The starting design is an antibody Fv set against a ribosomal protein of the L7Ae/L30e/S12e/Gadd45 family from Eubacteriales. All structures and effects described here come from computation, with no experiment behind them.

Target: MLYDLENTIQIVGTKQTIKHLEKGDAKVVFVAKDADDRVTGQVVELAKAKNVQVEFVDTMKELGEKCNIEVKTAVAAIIA

Starting design: VH: EVQLQQPGPVLVKPGPSVKISCKASGFDITDYVMHWVKQSHGKSLEWIGLVSEDINLTYYNQQFKGKATLTVDTSSSTAYMDLNSLTSEDSAVYYCTRFAGEGGTFDVWGTGTTVTVSS VL: QIVLTQSPALMAASPGEKVTITCSVSSSDVSYFLHWYQQKSETSPKPWIYGTSNLVSGVPVRFSGSGSGTSYSLTISSMEAEDAATYYCQQALRLPLTFGGGTKLEIK

Folding the sequences together gives this model.
């Protein structure tokens, strides 16, 4: 089940998620199961190396909706 | 060495405001989310809010909206908290802290500023 | 907001004793965001345990953390004088971020 993201600060997208993982301010990363593994694989590997929680979400549509965005989203993170 | 330096104790009268600085050394404050925390005698820590130049965001705990104003001066790598309309309930130790620790923790804390609001 | 209730508020332990401090949380989904801080007298808090059970680098291995759902604990397997401090649990999942009331641990 997807965490309720209400009252959280999120960033969206693979590049931004990698940036925040490298900086150390990502708390949890969300990855859509229907996203291309070539897009998401680097994020999953980096999150594991940083001991950051990875949560899988069934679809990019669902992840986009949970982040209050009208576009499909492969990766997002809770920060701060 | 990574540090957050805050001023020492301040004694103020009720009514006016106080502005507390939080100067970063060993890192660029604009690359991190900075938070502020209030610690009252004998009480747990209370989260005041956050400010991030990186994502252009300021967010306040509802309890501190209108009481605290959080800003960052990028040229001096200094965060500021302004507390207005001071009352005795504002007497506490105030910390700035950086959110970049293992697992999403506050890894670097300021030295703390004791604010005492006299009657 | 998510409420954290620590118990006990104050305790003492002799050197070598096992110490357990508890944190009850009003939400069941915080385990990866449940952290512990150590604060010694006249100093700032320091991160101590993150994500329920992971020791922050440099923390002695006599410390451990456990829990799930709404119930969490910090354990010291064998009390040492340097462990005398106040310990705070914190949830870092949802804004506002919230802390427990603290447990002051004294050495006998």

Numbering is sequential along each chain, and binder residues are marked VH or VL. VH D54 forms salt bridges with the target's helical K19 and K23. VH L50, VH L57 and VL L95 gather around target I9, and VL L95 also makes a backbone-to-backbone hydrogen bond with target N7. VH V33, H35 and F99 cover the target's last residue, A80, while VL F33 rests against target Y3, K27 and V28.

The first mutant combines VH L57M, VH F99W and VL A92Q. The original leucine lies against target I9, the phenylalanine against K27 and A80, and the alanine's backbone hydrogen-bonds to K27. Introducing these mutations is predicted to lower binding sharply. No reliable pose emerges. Larger side chains may crowd target K27, but no single mutation can be blamed.

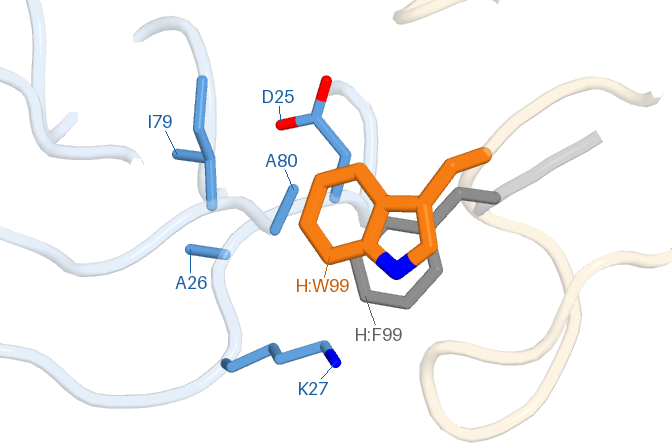
VH F99W near target K27, I79 and A80, with the old side chain gray, the new one orange and target residues blue. Throughout, dashed lines are the polar contacts of just the one model drawn; some don't hold up in repeat predictions, and the text doesn't count them.

VH L50F puts an aromatic ring in place of a leucine that touches target I9. The mutant is expected to bind less avidly than the running best, still the starting design. Its placement is uncertain, though a rigid ring may fit poorly in the space the leucine fills.

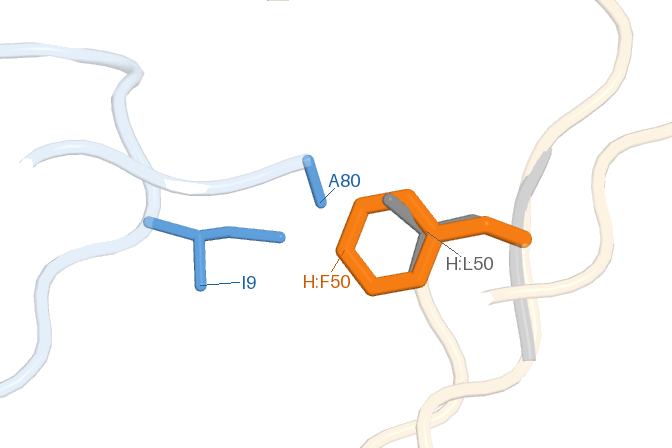
VH L50F, laid onto the earlier design's pose, with target I9 and A80.

VL D29F, L93K and R94Y alter residues that only graze the target: the aspartate at Y3, the leucine at N7, T8 and K27, and the arginine at D4, E6 and N7. The computed verdict on this change is destabilizing for binding. Without a dependable structure, the contacts cannot explain the loss.

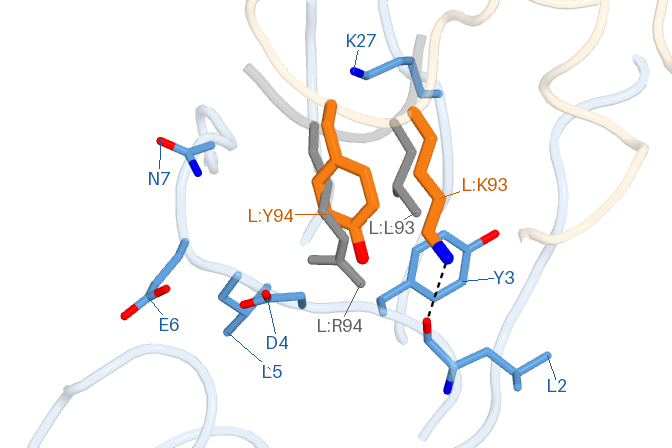
VL L93K and R94Y beside target L2 through N7 and K27.

VH D54G, VH F99M and VL D29H replace, respectively, the salt-bridge partner of target K19 and K23, the ring over K27 and A80, and a faint contact with Y3. Introducing them is predicted to lower binding. The pose is unresolved. Removing the acid beside the lysines is a plausible cost, though it is not tested alone.

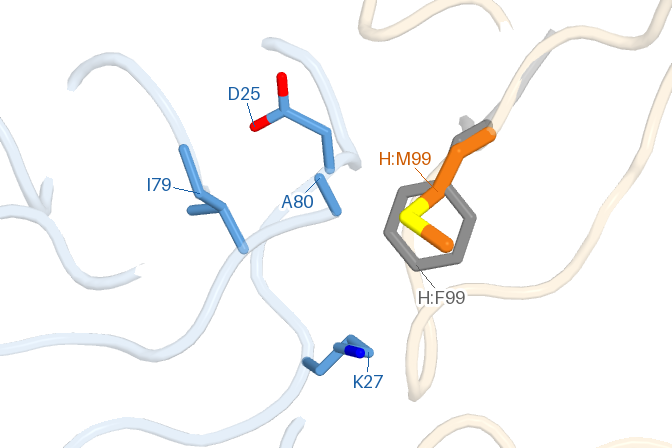
VH F99M, laid onto the earlier design's pose, with target D25, K27, I79 and A80.

Next come VH A100N, VL F33Y and VL A92K. The VH alanine brushes target K23 and G24, the phenylalanine covers Y3, K27 and V28, and the VL alanine bonds through its backbone to K27. This mutant is expected to bind less avidly than the running best. Its contacts cannot be trusted, but a new lysine near target K27 could be repelled.

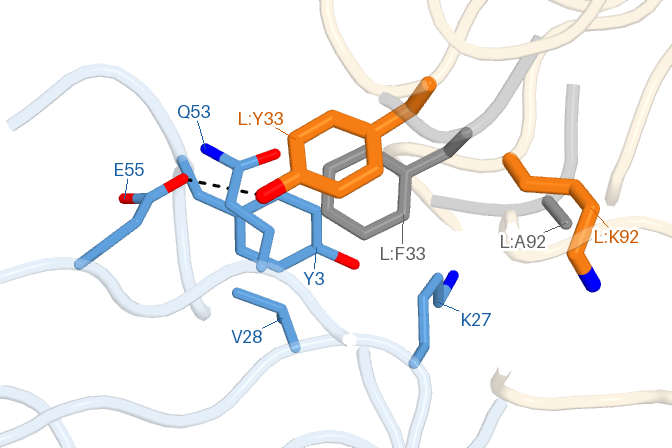
VL F33Y and A92K with target Y3, K27, V28, Q53 and E55.

VH L57V shortens a side chain on target I9, while VH G101T and VL D29W enlarge residues that skim target G24 and Y3, respectively. The predicted verdict is destabilizing for binding. The mutant finds no convincing pose, so the cause remains open.

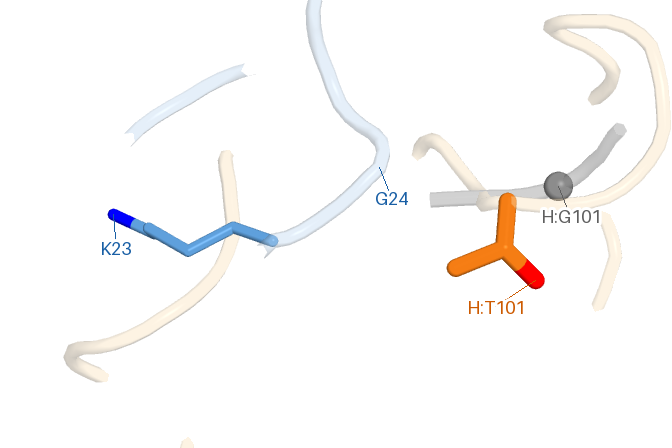
VH G101T beside target K23 and G24.

VH L50M, I55L and L57M reshape a hydrophobic patch whose leucines meet target I9 and whose isoleucine meets I79. Introducing the set is predicted to lower binding greatly. No clear binding mode results. Since all the replacements are hydrophobic, the loss suggests that shape matters somewhere in this patch.

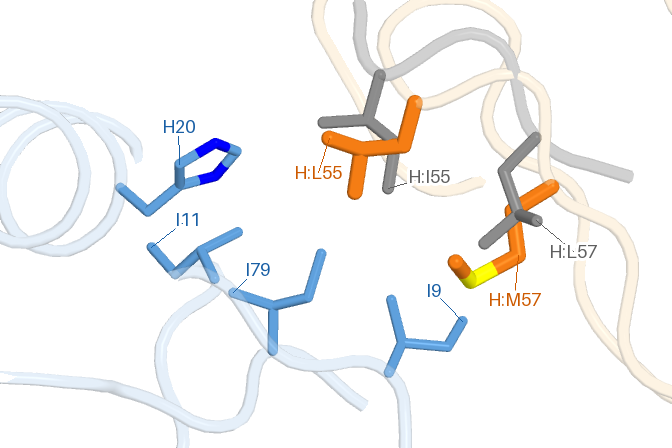
VH I55L and L57M with target I9, I11, H20 and I79.

VH F99Q, VH E102K and VL Y32R change the ring on target K27 and A80, a glutamate with no lasting contact, and a tyrosine against target Q53. The mutant is expected to bind more avidly than the running best and takes its place, carrying all three mutations forward. VH Q99 hydrogen-bonds to the backbone of target I79, and VL R32 both lies against and hydrogen-bonds to Q53. Elsewhere VH I55 reaches target I11, VH Y59 reaches I9 and VL R94 forms a salt bridge with D4, while VH V33 leaves A80. Pairing the target's polar groups may be worth more here than covering them with rings, although the credit cannot be divided.

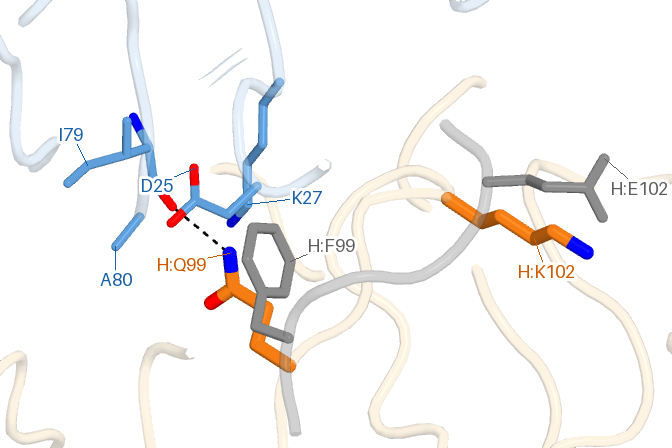
VH F99Q and E102K with target D25, K27, I79 and A80.

On that background, VH T30I and A100R alter glancing contacts with target K23 and G24. With them comes VL L95I, at the leucine that bonds to the backbone of target N7 and nestles against N7, I9 and A80. The computed verdict is destabilizing for binding. VL I95 keeps the backbone bond but stops packing against N7, and the new VH side chains still hardly reach the target. VH L50 and Y59 lose target I9, and VH I55 loses I11. This loosening probably outweighs a new bond from VH Q99 to the backbone of target D25.

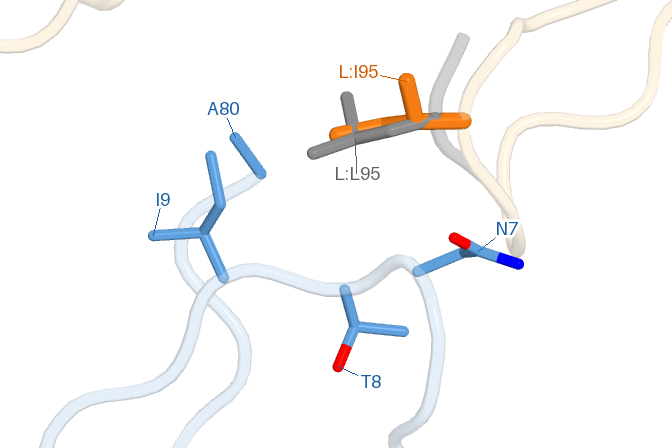
VL L95I with target N7, T8, I9 and A80.

VL A92S adds a hydroxyl to a residue whose backbone hydrogen-bonds to target K27. Introducing it is predicted to lower binding. The serine keeps that bond and adds no contact of its own. VH Q99 gains contact with target D25, but VL R94 loses its bond to the backbone of D4, so the hydroxyl may disturb how this VL loop sits.

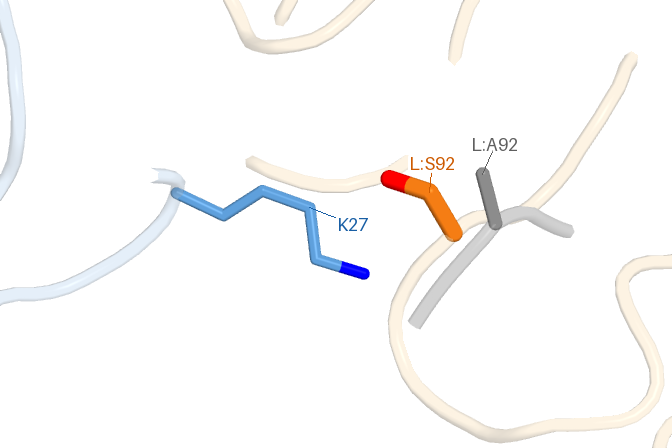
VL A92S beside target K27.

VL L95E puts an acid where leucine lies against target N7, I9 and A80 and bonds to the N7 backbone. The mutant is expected to bind far less avidly than the running best. It has no credible pose. The likely cost is burying a charge against a largely nonpolar surface while giving up the leucine's packing.

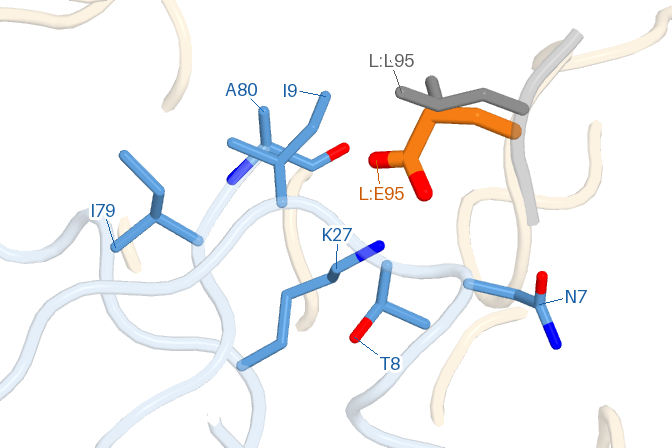
VL L95E with target N7, T8, I9, K27, I79 and A80.

VL R94Y now appears alone, replacing an arginine that forms a salt bridge with target D4 and hydrogen-bonds to the backbone of D4 and E6. The predicted verdict is strongly stabilizing for binding, and this becomes the running best. The tyrosine retains a bond to the D4 backbone and lies against target D4 and T8. Its neighbours engage too, VL L93 with target I78 and VL L95 with T8. A ring that both packs and hydrogen-bonds seems to suit this target loop better than a flexible charge. The earlier loss with VL R94Y presumably reflects its companion mutations or the different background.

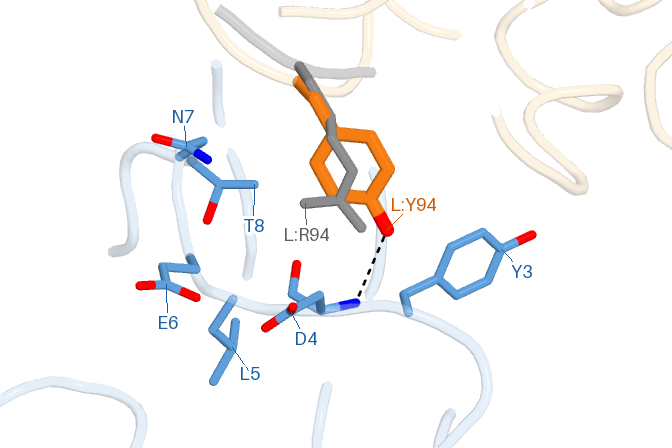
VL R94Y along the target loop from Y3 to T8.

VH V33M, VL V30D and VL V56A replace valines that have no consistent contact with the target. Introducing them is predicted to lower binding. VH M33 reaches target D25, I79 and A80, VL D30 and R32 hydrogen-bond to Y3, and VL Y94 meets N7. However, VH I55 loses target I79 and VL F33 loses Y3. The methionine may displace existing packing, but the contacts do not clearly explain the result.

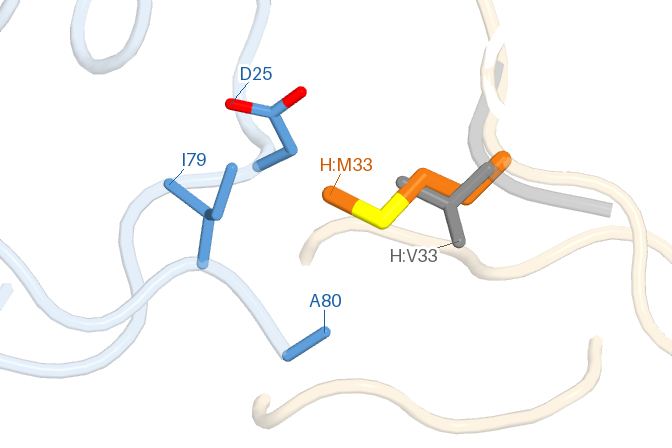
VH V33M with target D25, I79 and A80.

The next mutant combines VH T30S, VH L57K and VL V30D. Of the old residues, only the leucine has a steady contact, with target I9. The mutant is expected to bind more avidly than the running best, and all three mutations are kept. In a shifted pose, VH K57 hydrogen-bonds to the backbone of target Q10, VL D30 and R32 bond to Y3, and VH S30 stays unengaged. The backbones of VH D31 and G101 bond to target K23 and K27, respectively. In exchange, VH I55 and Q99 release target I79, and VH Y59 leaves I9. The added hydrogen bonds plausibly repay those losses, though no mutation is isolated.

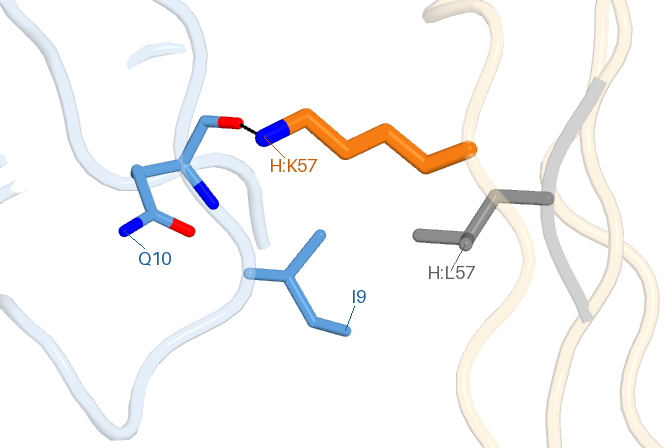
VH L57K beside target I9 and Q10.

VH L50I, K57L and Y59F change the leucine on target I9 and the side chains that hydrogen-bond to Q10. The computed verdict is strongly destabilizing for binding. The pose moves: VH L57 and F59 settle on target I9, while VH I50 only brushes I9 and A80. Some contacts appear elsewhere, including VH D54 with target H20, but VH G101 and VL R32 lose their bonds to K27. Extra hydrophobic contact apparently cannot make up for the lost Q10 bonds, the fit of VH L50, or both.

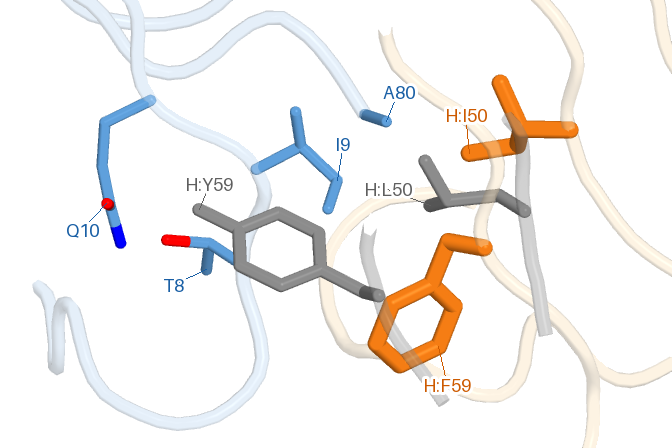
VH Y59F and L50I with target T8, I9, Q10 and A80.

VH G104A adds a methyl group to a glycine that scarcely meets target A80. Introducing it is predicted to lower binding sharply. The alanine merely grazes target K27, yet the pose shifts. VH K57 trades its bond to target Q10 for packing on I9, and VH G101 and VL R32 lose their bonds to K27, despite gains elsewhere at target H20 and I79. The VH loop probably needs glycine's small size or backbone freedom.

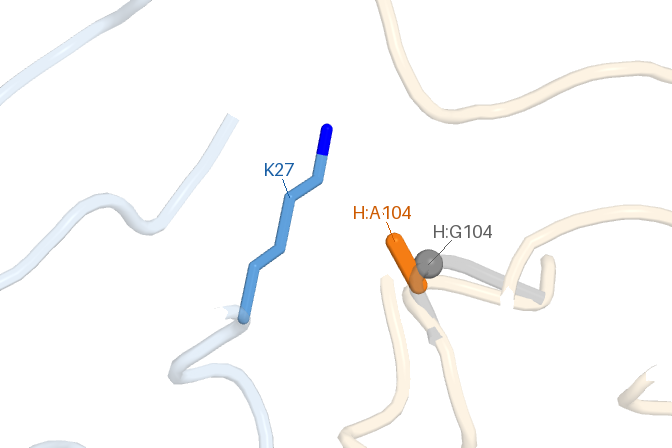
VH G104A near target K27, with the old binder laid onto the new pose.

The best design overall carries VH T30S, L57K, F99Q and E102K with VL V30D, Y32R and R94Y. It is predicted to bind far better than the start, and its interface is modelled with confidence.

Final design: VH: EVQLQQPGPVLVKPGPSVKISCKASGFDISDYVMHWVKQSHGKSLEWIGLVSEDINKTYYNQQFKGKATLTVDTSSSTAYMDLNSLTSEDSAVYYCTRQAGKGGTFDVWGTGTTVTVSS VL: QIVLTQSPALMAASPGEKVTITCSVSSSDDSRFLHWYQQKSETSPKPWIYGTSNLVSGVPVRFSGSGSGTSYSLTISSMEAEDAATYYCQQALYLPLTFGGGTKLEIK

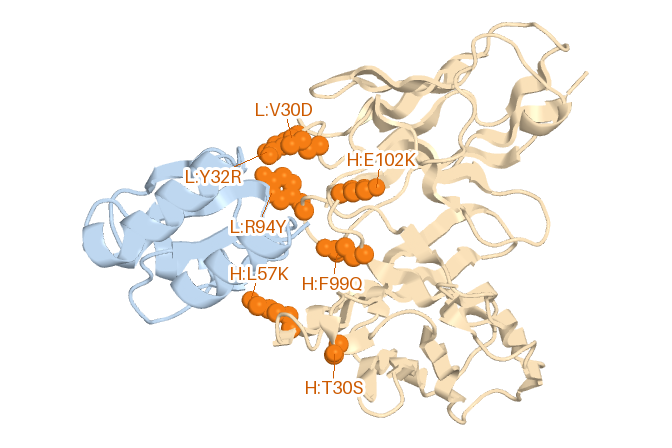
The final complex, with the target pale blue, the binder pale orange and side chains that differ from the start as orange spheres.

The predictions favor a binder that follows the target's N-terminal loop closely. The clearest evidence, from single mutations, supports tyrosine at VL 94, bonding to the backbone of target D4 and lying along D4, N7 and T8, and leucine at VL 95, against N7, T8 and I9. Aliphatic side chains are also favored at VH L50 and I55, over target I9 and I11.

Around that core, the predictions favor polar partners, although the evidence comes from combined mutations. VH K57 and Y59 hydrogen-bond to target Q10, VL D30 to Y3, and VL R32 to Y3, Q53 and the K27 backbone. The acid at VH D54 pairs with target K19 and K23, despite lying close to the like-charged D25. VL F33 and L93 complete the packing, the first on target K27 and A80 and the second on Y3 and I78.

The predictions argue against an acid at VL 95, phenylalanine at VH 50, and even small additions at VL A92 and VH G104. They also counsel caution with conservative-looking hydrophobic swaps around target I9, since every mutant containing one is predicted to bind less well.